# An antibody Fv against a Rhodobacterales DUF1127 protein

The target was a DUF1127 domain-containing protein from Rhodobacterales, possibly one domain of it: MSISSTHNDTALGDLKHKFASAFQTIAESWNTYRRKRQAYTTTFAELAGLSARDLADLGFSRGDIRRVAREAAEMV

The starting Fv, with heavy (HC) and light (LC) chains each numbered sequentially: VH: EVQLQQSGGELAKPGASVKMSCKSSGYTFIVTGFHWAKQAAGAGLEWIGYITTFYGDAAYNAAFKGKATLAADKSSSTAYMAAAALTSEDSAVYYCARLTPTATLYWGQGTTLTVSS VL: DVLMTQAPLTLPVSLGDQASISCRSSQALVDDDGNDYLEWYLQKPGQSPALLIYKASNRASGVPDRFSGSGSGTDFTLKISRVEAEDLGVYYCFQRVQAPKTFGGGTKLEIK

The predicted pose of the binder on its target:
């Protein structure tokens, strides 16, 4: 009987679990990125379509739109 | 498609307080503003004030300062209006409205407040 | 405060008639962008106000083309080319160029 063979099988099993966990983490991060990017682009487009009067009613100037869209995306 | 859901009707005694809610659904709820209006039975519409959800800044009609308090919770896209020291003159339907992406106001279904002696 | 005056207060009509409702403001409703921030709402019996016209002349989505808004500055008009039964109710003009935002007193459109 070989302890090396048992350790190699255990090590291979541990490596497979680490890869599966890494893929899951990457997939979750990518989905989070996609949601935030979509929230940014949607928010930006909606604010960009407003007049200065409507932006002022929300507390913004036109120069604020990019910052506000980033802040809104971070809240997703 | 923007939807507004106002809280249910309230029956209150004179001197009590009430808090009503207005929940918006759709995207970009956290960057919007809510307006409130009062309509007593048989009367016209009277603007109470507005609140922005992103910064929580509120502005009031002077006639409602001290009577109405506006608040917003951007995480739930909900605006609130509280009214204190109620009298029979506060009996009315209270409407909320939000600013839409097309720069128009969309009004909710109203919350009926009845203050009975 | 911007005073909004509507006329008439009550407008009796027969179905199929043209109706005309006026709204006069105590101050100009035009903003720096050249738009008049004047809106028209219809409140049908037992319902909340529904937007008909925004920025004085633009029909809201789903509003029939028999509704038209006109005017600028301080004088605004809502016209209904052929009144239908579903058009009955109270019409309000509303300004949101400055706080406090203000409504007109309303015009009740009713069958004579």
């Amino acid at each position: 009987m070989s302890i090396s063979s048992t350790h190699n099988d255990t090590a291979l099993g541990d490596l497979k679990h680490k890869f599966a966990s890494a893929f899951q983490t990457i997939a979750e991060s990518w989905n989070t990125y996609r949601r935030k990017r979509q929230a940014y682009t949607t928010t930006f487009a909606e604010l960009a379509g407003l007049s200065a009067r409507d932006l002022a009613d929300l507390g913004f100037s036109r120069g604020d739109i990019r910052r506000v869209a980033r802040e809104a995306a971070e809240m997703v | 498609e923007v939807q507004l859901q106002q809280s249910g009707g309230e029956l209150a005694k004179p001197g009590a307080s009430v808090k009503m809610s207005c929940k918006s659904s759709g995207y970009t709820f956290i960057v919007t503003g809510f307006h409130w209006a009062k309509q007593a039975a048989g009367a016209g519409l009277e603007w109470i004030g507005y609140i922005t959800t992103f910064y929580g800044d509120a502005a009031y009609n002077a006639a409602f300062k001290g009577k109405a308090t506006l608040a917003a919770d951007k995480s739930s896209s909900t605006a609130y209006m509280a009214a204190a020291a109620l009298t029979s003159e506060d009996s009315a339907v209270y409407y909320c409205a939000r600013l839409t992406p097309t720069a128009t106001l969309y009004w909710g279904q109203g919350t009926t407040l009845t203050v009975s002696s | 405060d911007v005073l909004m005056t509507q006329a008439p207060l009550t407008l009796p009509v027969s179905l199929g008639d043209q109706a005309s409702i006026s709204c006069r403001s105590s101050q100009a409703l035009v903003d720096d962008d050249g738009n008049d921030y004047l809106e028209w709402y219809l409140q049908k019996p037992g319902q909340s106000p529904a937007l008909l016209i925004y920025k004085a002349s633009n029909r809201a989505s789903g509003v029939p083309d028999r509704f038209s808004g006109s005017g600028s500055g301080t004088d605004f008009t809502l016209k209904i080319s052929r009144v239908e039964a579903e058009d009955l109710g109270v019409y309000y003009c509303f300004q949101r160029v400055q706080a406090p935002k203000t409504f007109g007193g309303g015009t009740k459109l009713e069958i004579k």

All structures and changes in binding described here were computed, not measured.

## CDR-H2 and the other binding loops

The first variant swapped HC Tyr50 to His in CDR-H2, where the tyrosine had only grazed target Asp57. The thing to know about this swap is that it left the predicted interaction essentially unchanged, so the starting Fv remained the working design. The histidine rested against target Leu58. One ring had apparently replaced another at little cost.

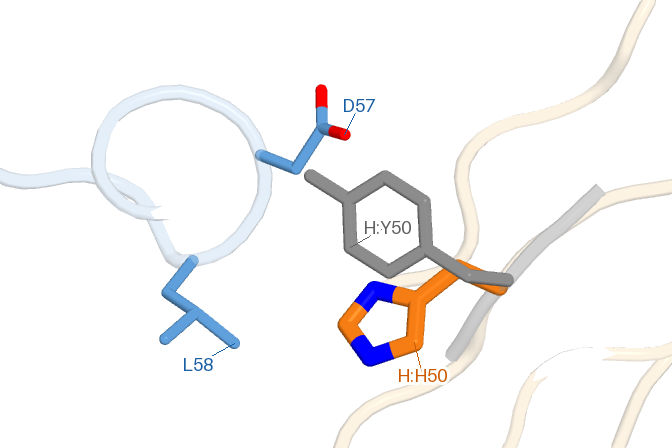
HC Tyr50 to His near target Asp57 and Leu58, with the old binder laid onto the new pose, the old side chain in gray, the new one in orange and target residues in blue. Only one of the repeated predictions is pictured each time, with dashes for its possible hydrogen bonds; the discussion ignores those that don't recur across predictions.

The next variant combined HC Tyr55 to Leu, HC Pro101 to Met, LC Asp33 to Ser and LC Tyr37 to Ser. HC Tyr55 had packed on target Phe60 and hydrogen-bonded to Arg67, while HC Pro101 had leaned on target Glu46. LC Asp33 had brushed target Ser51, and LC Tyr37 had hydrogen-bonded to that serine and lain against Arg53. Predicted affinity worsened, and the swaps were dropped. The variant could not be placed reliably on the target. Losing both tyrosines may have mattered, but no single swap could be blamed.

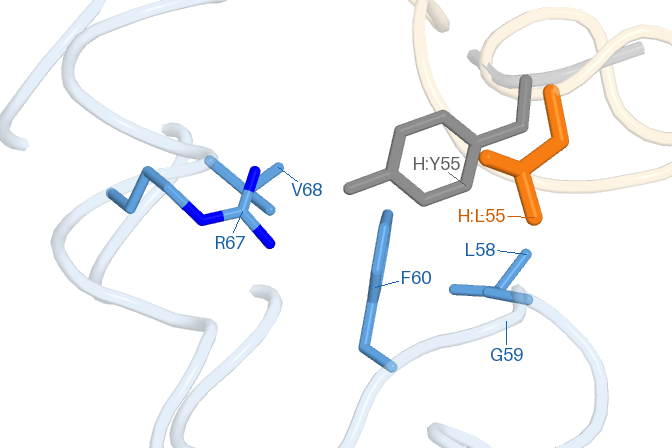
HC Tyr55 to Leu, with the variant laid onto the earlier design's pose, near target Phe60, Arg67 and Val68.

Another variant joined HC Phe54 to Val, HC Pro101 to His, HC Ala103 to Lys and LC Arg96 to Lys. The old HC residues had touched the target at Val68 and Glu71, at Glu46, and at Asp54, respectively. LC Arg96 had formed salt bridges with target Asp54 and Asp57. For this variant, the modelled interface bound worse, and it was set aside. Its pose was too uncertain to read contacts from. Valine offers less surface than phenylalanine, and lysine has fewer hydrogen-bond donors than arginine, but neither explanation was isolated.

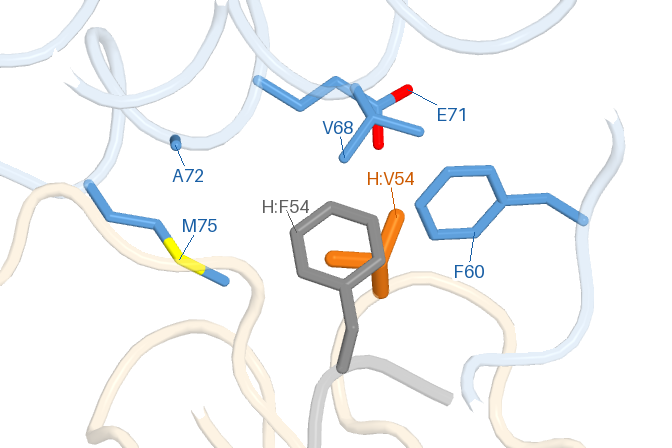
HC Phe54 to Val, shown with target Phe60, Val68, Glu71, Ala72 and Met75.

HC Pro101 to Ala was then tried alone, at the CDR-H3 position that sat against target Glu46. Adding this swap was expected to make binding no different, and proline stayed. Alanine kept the same contact, which suggested that the proline ring was not essential.

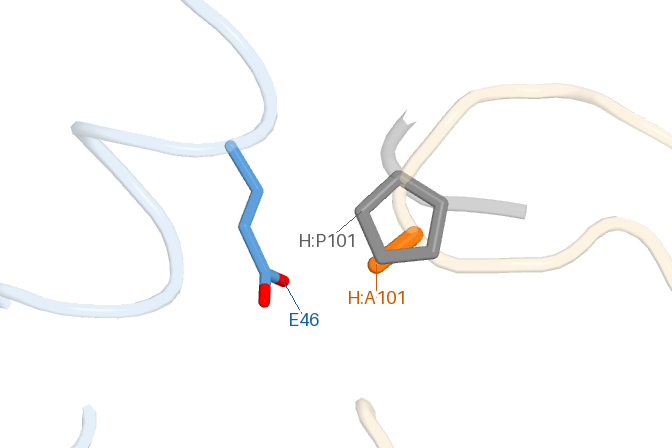
HC Pro101 to Ala beside target Glu46.

## Around target Leu58

HC Thr32 to Ser removed a methyl group from a CDR-H1 residue that had made only glancing contact with target Leu58. In terms of predicted binding, the swap made the binder far superior to the working design, and it was carried forward.

Serine was just as marginal a contact, and the differences lay elsewhere. HC Tyr27 gave up its hydrogen bond to target Glu46 and settled against Ala39 and Val76, while HC Ile30 reached target Glu71. HC Lys74 left target Met75, and LC Tyr37 lost its bond to target Ser51. Removing the branch may have let CDR-H1 seat differently, though the contacts at the swapped position did not explain so large a gain.

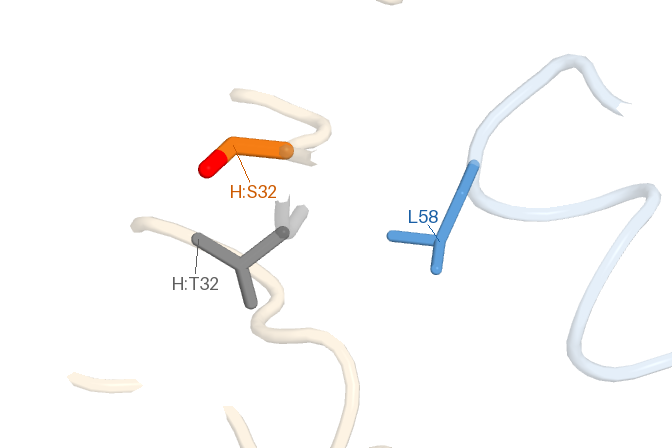
HC Thr32 to Ser near target Leu58.

HC Thr100 to Ile altered a CDR-H3 residue that also lay just within reach of target Leu58. For the binder carrying it, the computed association was disfavored relative to the working design, so threonine was kept. Isoleucine found no consistent partner on the target, and HC Tyr27 lost its packing on target Ala39 and Val76. The extra bulk may have disturbed the neighboring loops while adding no contact of its own.

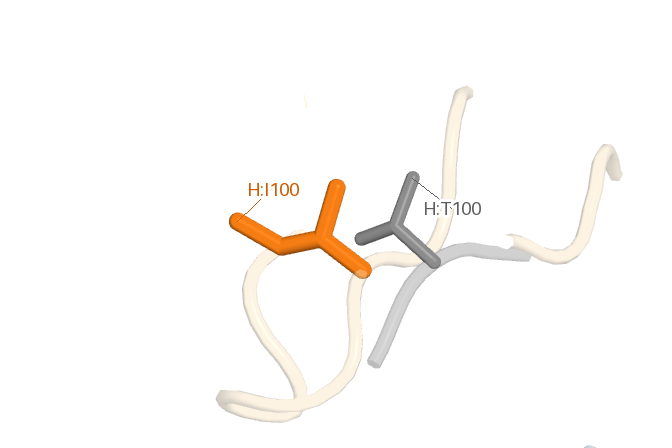
HC Thr100 to Ile, with no target residue close enough to be drawn.

The following variant carried HC Gly33 to Asp, HC Tyr50 to Gly, HC Leu99 to Tyr and LC Lys55 to Pro. HC Gly33 and HC Tyr50 had skimmed target Leu58 and Asp57, respectively, and HC Leu99 had packed on both. LC Lys55 had formed a salt bridge with target Asp54. The thing to know about this set is that it greatly weakened the predicted interaction, and it was discarded. No dependable pose emerged. Crowding around target Leu58, a new acid near Asp57 and the removal of a salt bridge were all plausible causes that could not be separated.

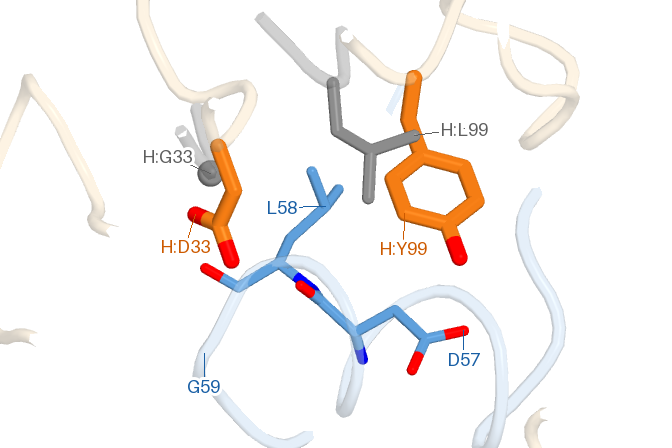
HC Leu99 to Tyr and HC Gly33 to Asp, with target Asp57, Leu58 and Gly59.

HC Leu99 to Glu, on its own, put a charge in place of the leucine that lay against target Asp57 and Leu58. Predicted affinity worsened, and leucine was retained. Glutamate still touched target Leu58 but brought its negative charge close to Asp57. Repulsion and poorer hydrophobic packing probably outweighed a backbone hydrogen bond gained between LC Val97 and target Arg53.

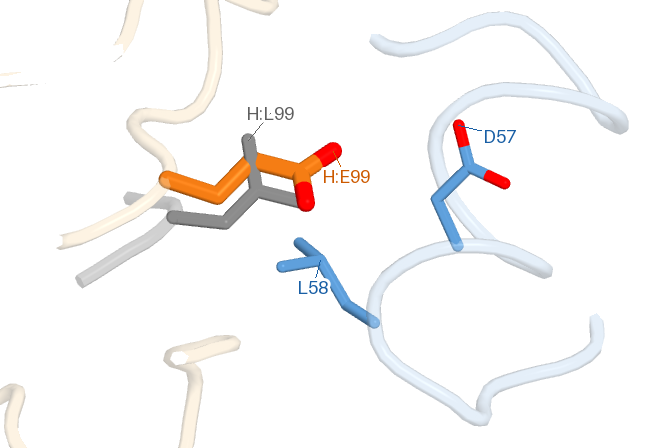
HC Leu99 to Glu next to target Asp57 and Leu58.

## Loops facing target Arg53, Asp64 and Arg67

HC Tyr55 to Arg replaced a CDR-H2 residue that, in the working design, packed on target Asp64 and hydrogen-bonded to it. For this variant, the interface was predicted to bind worse, and the swap was not kept. Arginine formed no salt bridge with the aspartate and instead bonded to the backbone of target Gly59. HC Phe54 picked up contact with target Asp64, but HC Val31 lost target Phe60. A flexible, charged side chain seemed a poor substitute for the ring, even with an acid nearby.

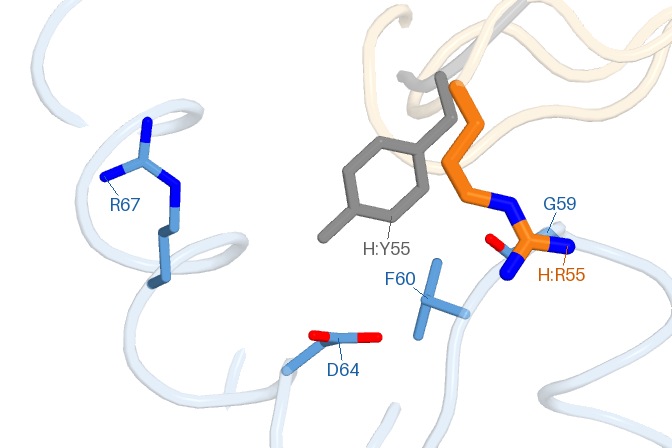
HC Tyr55 to Arg among target Gly59, Phe60, Asp64 and Arg67.

LC Asp31 to Met changed a CDR-L1 residue that had both packed on target Arg53 and formed a salt bridge with it. Adding it was expected to leave binding about the same, and the working design stood. Methionine kept the packing without the charge. LC Tyr37 regained its hydrogen bond to target Ser51, LC Val97 made a backbone bond to target Arg53, and LC Arg96 no longer sat close to that like charge. Either these changes compensated or the salt bridge had been worth little.

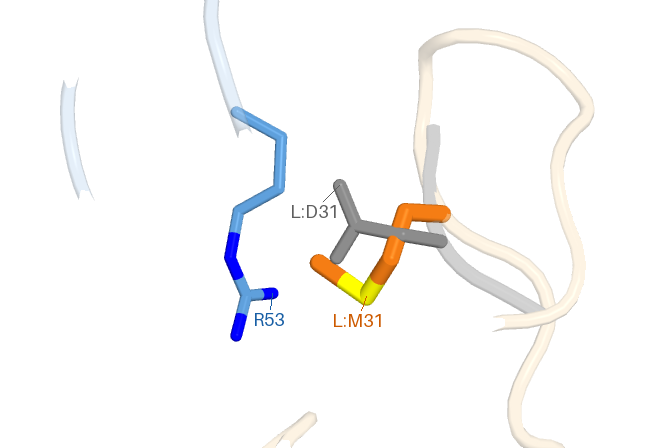
LC Asp31 to Met beside target Arg53.

HC Phe54 to Tyr added a hydroxyl to a ring that by now lay against target Phe60, Arg67, Val68 and Glu71. In terms of modelled binding, this made the binder superior to the working design, which it replaced. Tyrosine preserved the packing and added hydrogen bonds to target Arg67 and Glu71. A hydroxyl can both donate and accept, which likely suited this hydrophobic patch with its charged rim. Among other shifts, HC Val31 reached target Ala72, HC Thr102 met target Glu46, and HC Tyr55 traded packing on target Asp64 for Phe60.

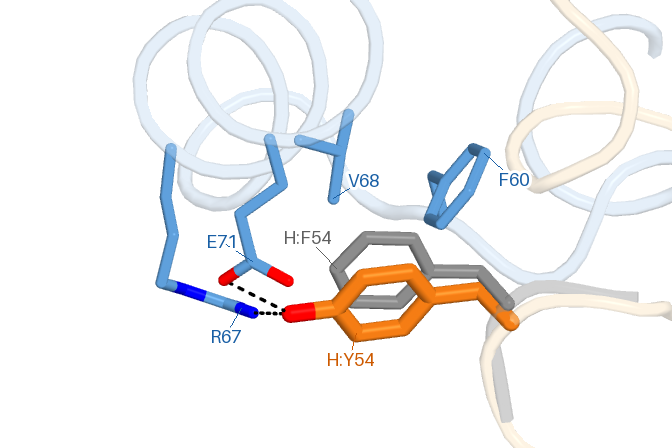
HC Phe54 to Tyr with target Phe60, Arg67, Val68 and Glu71.

## CDR-H3, CDR-H1 and their neighbors

HC Pro101 to Leu revisited a position that now rested on target Leu47. For the binder carrying it, the predicted association was on par with the working design, so proline remained. Leucine spread across target Thr43, Glu46 and Leu47, but other contacts slipped, including the hydrogen bond from HC Tyr50 to the backbone of target Asp57. Taken with the alanine variant, this suggested a position tolerant of different nonpolar side chains.

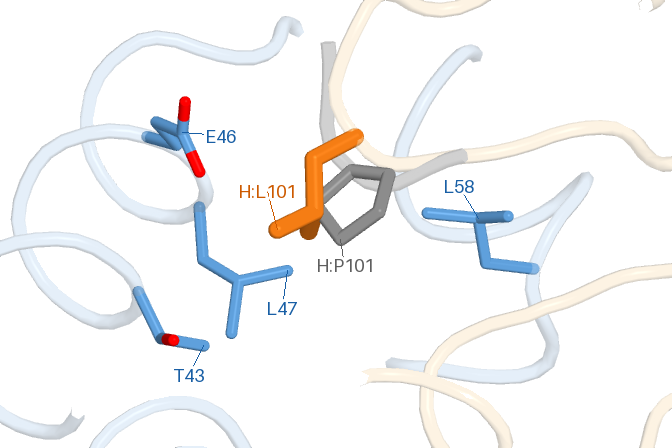
HC Pro101 to Leu near target Thr43, Glu46, Leu47 and Leu58.

HC Leu99 to Trp enlarged the side chain that packed on target Asp57 and Leu58. The thing to know about this swap is that it weakened the computed interaction, and it was not adopted. Tryptophan touched target Asp54 and Leu58, while HC Tyr27 moved off target Ala39, Met75 and Val76 and back to Glu46. The large ring probably shifted how the binder sat. With the glutamate result, this pointed to a site suited to a medium-sized nonpolar residue.

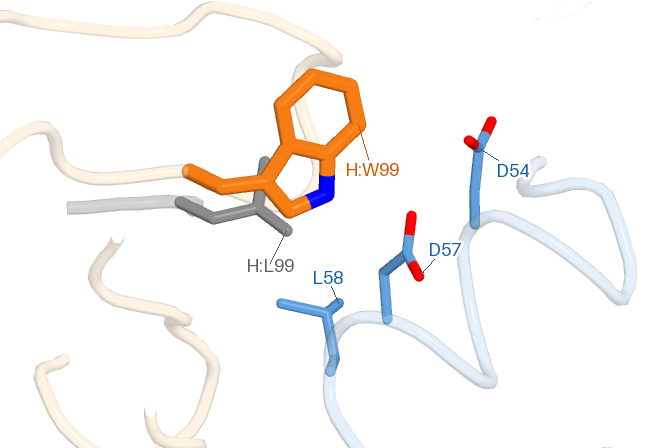
HC Leu99 to Trp with target Asp54, Asp57 and Leu58.

HC Ser32 to Arg placed a long, charged side chain where serine had scarcely reached target Leu58. Predicted affinity worsened sharply, and serine stayed. Arginine did form a salt bridge with target Glu46, but HC Tyr27 lost target Met75, HC Val31 lost target Ala72, and HC Thr52 lost target Gly59. Since serine had also outperformed threonine, the position likely had little room, and an ion pair could not make up for the crowding.

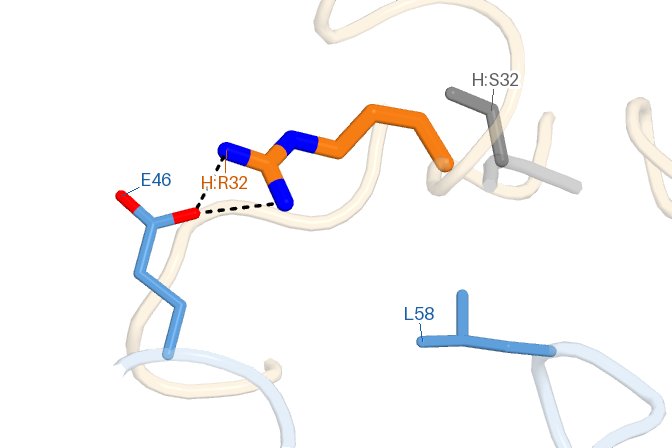
HC Ser32 to Arg with target Glu46 and Leu58.

A further variant combined HC Val31 to Leu, HC Thr52 to Lys, HC Thr100 to Gly and LC Asp31 to Tyr. HC Val31 had packed on target Phe60, Val68 and Ala72, and HC Thr52 on target Leu58 and Gly59. HC Thr100 had brushed target Leu58, and LC Asp31 had been paired with target Arg53. For this variant, the interface was predicted to bind better, and it became the working design.

Leucine kept valine's partners, perhaps filling the patch more fully. Lysine kept threonine's packing and added a hydrogen bond to the backbone of target Ala56. Glycine remained a marginal contact, and tyrosine lay against target Arg53 without a salt bridge. HC Tyr27 gained hydrogen bonds to target Thr43 and the backbone of Ala39, while HC Tyr55 lost its contacts with target Phe60 and Arg67. The gain could be credited only to the set as a whole.

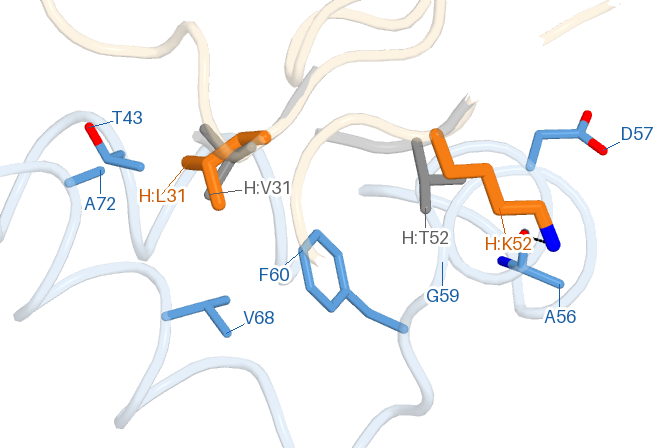
HC Val31 to Leu and HC Thr52 to Lys, with target Thr43, Ala56, Gly59, Phe60, Val68 and Ala72.

## The whole interface

That variant was the best overall, with a confidently modelled interface and far better predicted binding than the start: VH: EVQLQQSGGELAKPGASVKMSCKSSGYTFILSGFHWAKQAAGAGLEWIGYIKTYYGDAAYNAAFKGKATLAADKSSSTAYMAAAALTSEDSAVYYCARLGPTATLYWGQGTTLTVSS VL: DVLMTQAPLTLPVSLGDQASISCRSSQALVYDDGNDYLEWYLQKPGQSPALLIYKASNRASGVPDRFSGSGSGTDFTLKISRVEAEDLGVYYCFQRVQAPKTFGGGTKLEIK

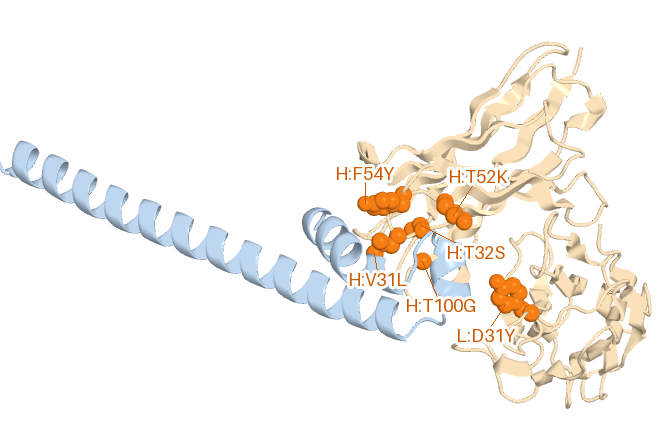
The final complex, with the target in pale blue, the binder in pale orange and the side chains that differ from the start as orange spheres.

The predictions favored covering the target's hydrophobic patch at Phe60, Val68 and Ala72 with an aliphatic residue at HC 31 and a tyrosine at HC 54, whose hydroxyl reached target Arg67 and Glu71. HC Tyr27 was never swapped, but its packing on target Ala39 and Val76 accompanied the largest gain and vanished in some weaker variants.

Around target Leu58, they favored leucine at HC 99, serine at HC 32 and a small residue at HC 100, with HC Lys52 bonding to the nearby target backbone in the best design. On the light chain, LC Lys55 and LC Arg96 supplied positive partners for target Asp54 and Asp57, while LC Tyr31 and LC Tyr37 lay against target Arg53. HC 101 and LC 31 tolerated some variety.

The predictions disfavored added bulk at HC 32, HC 99 and HC 100, an acid beside target Asp57, and arginine in place of HC Tyr55. Overall, they favored close fit and well-placed hydrogen bonds over adding charge to chase a salt bridge.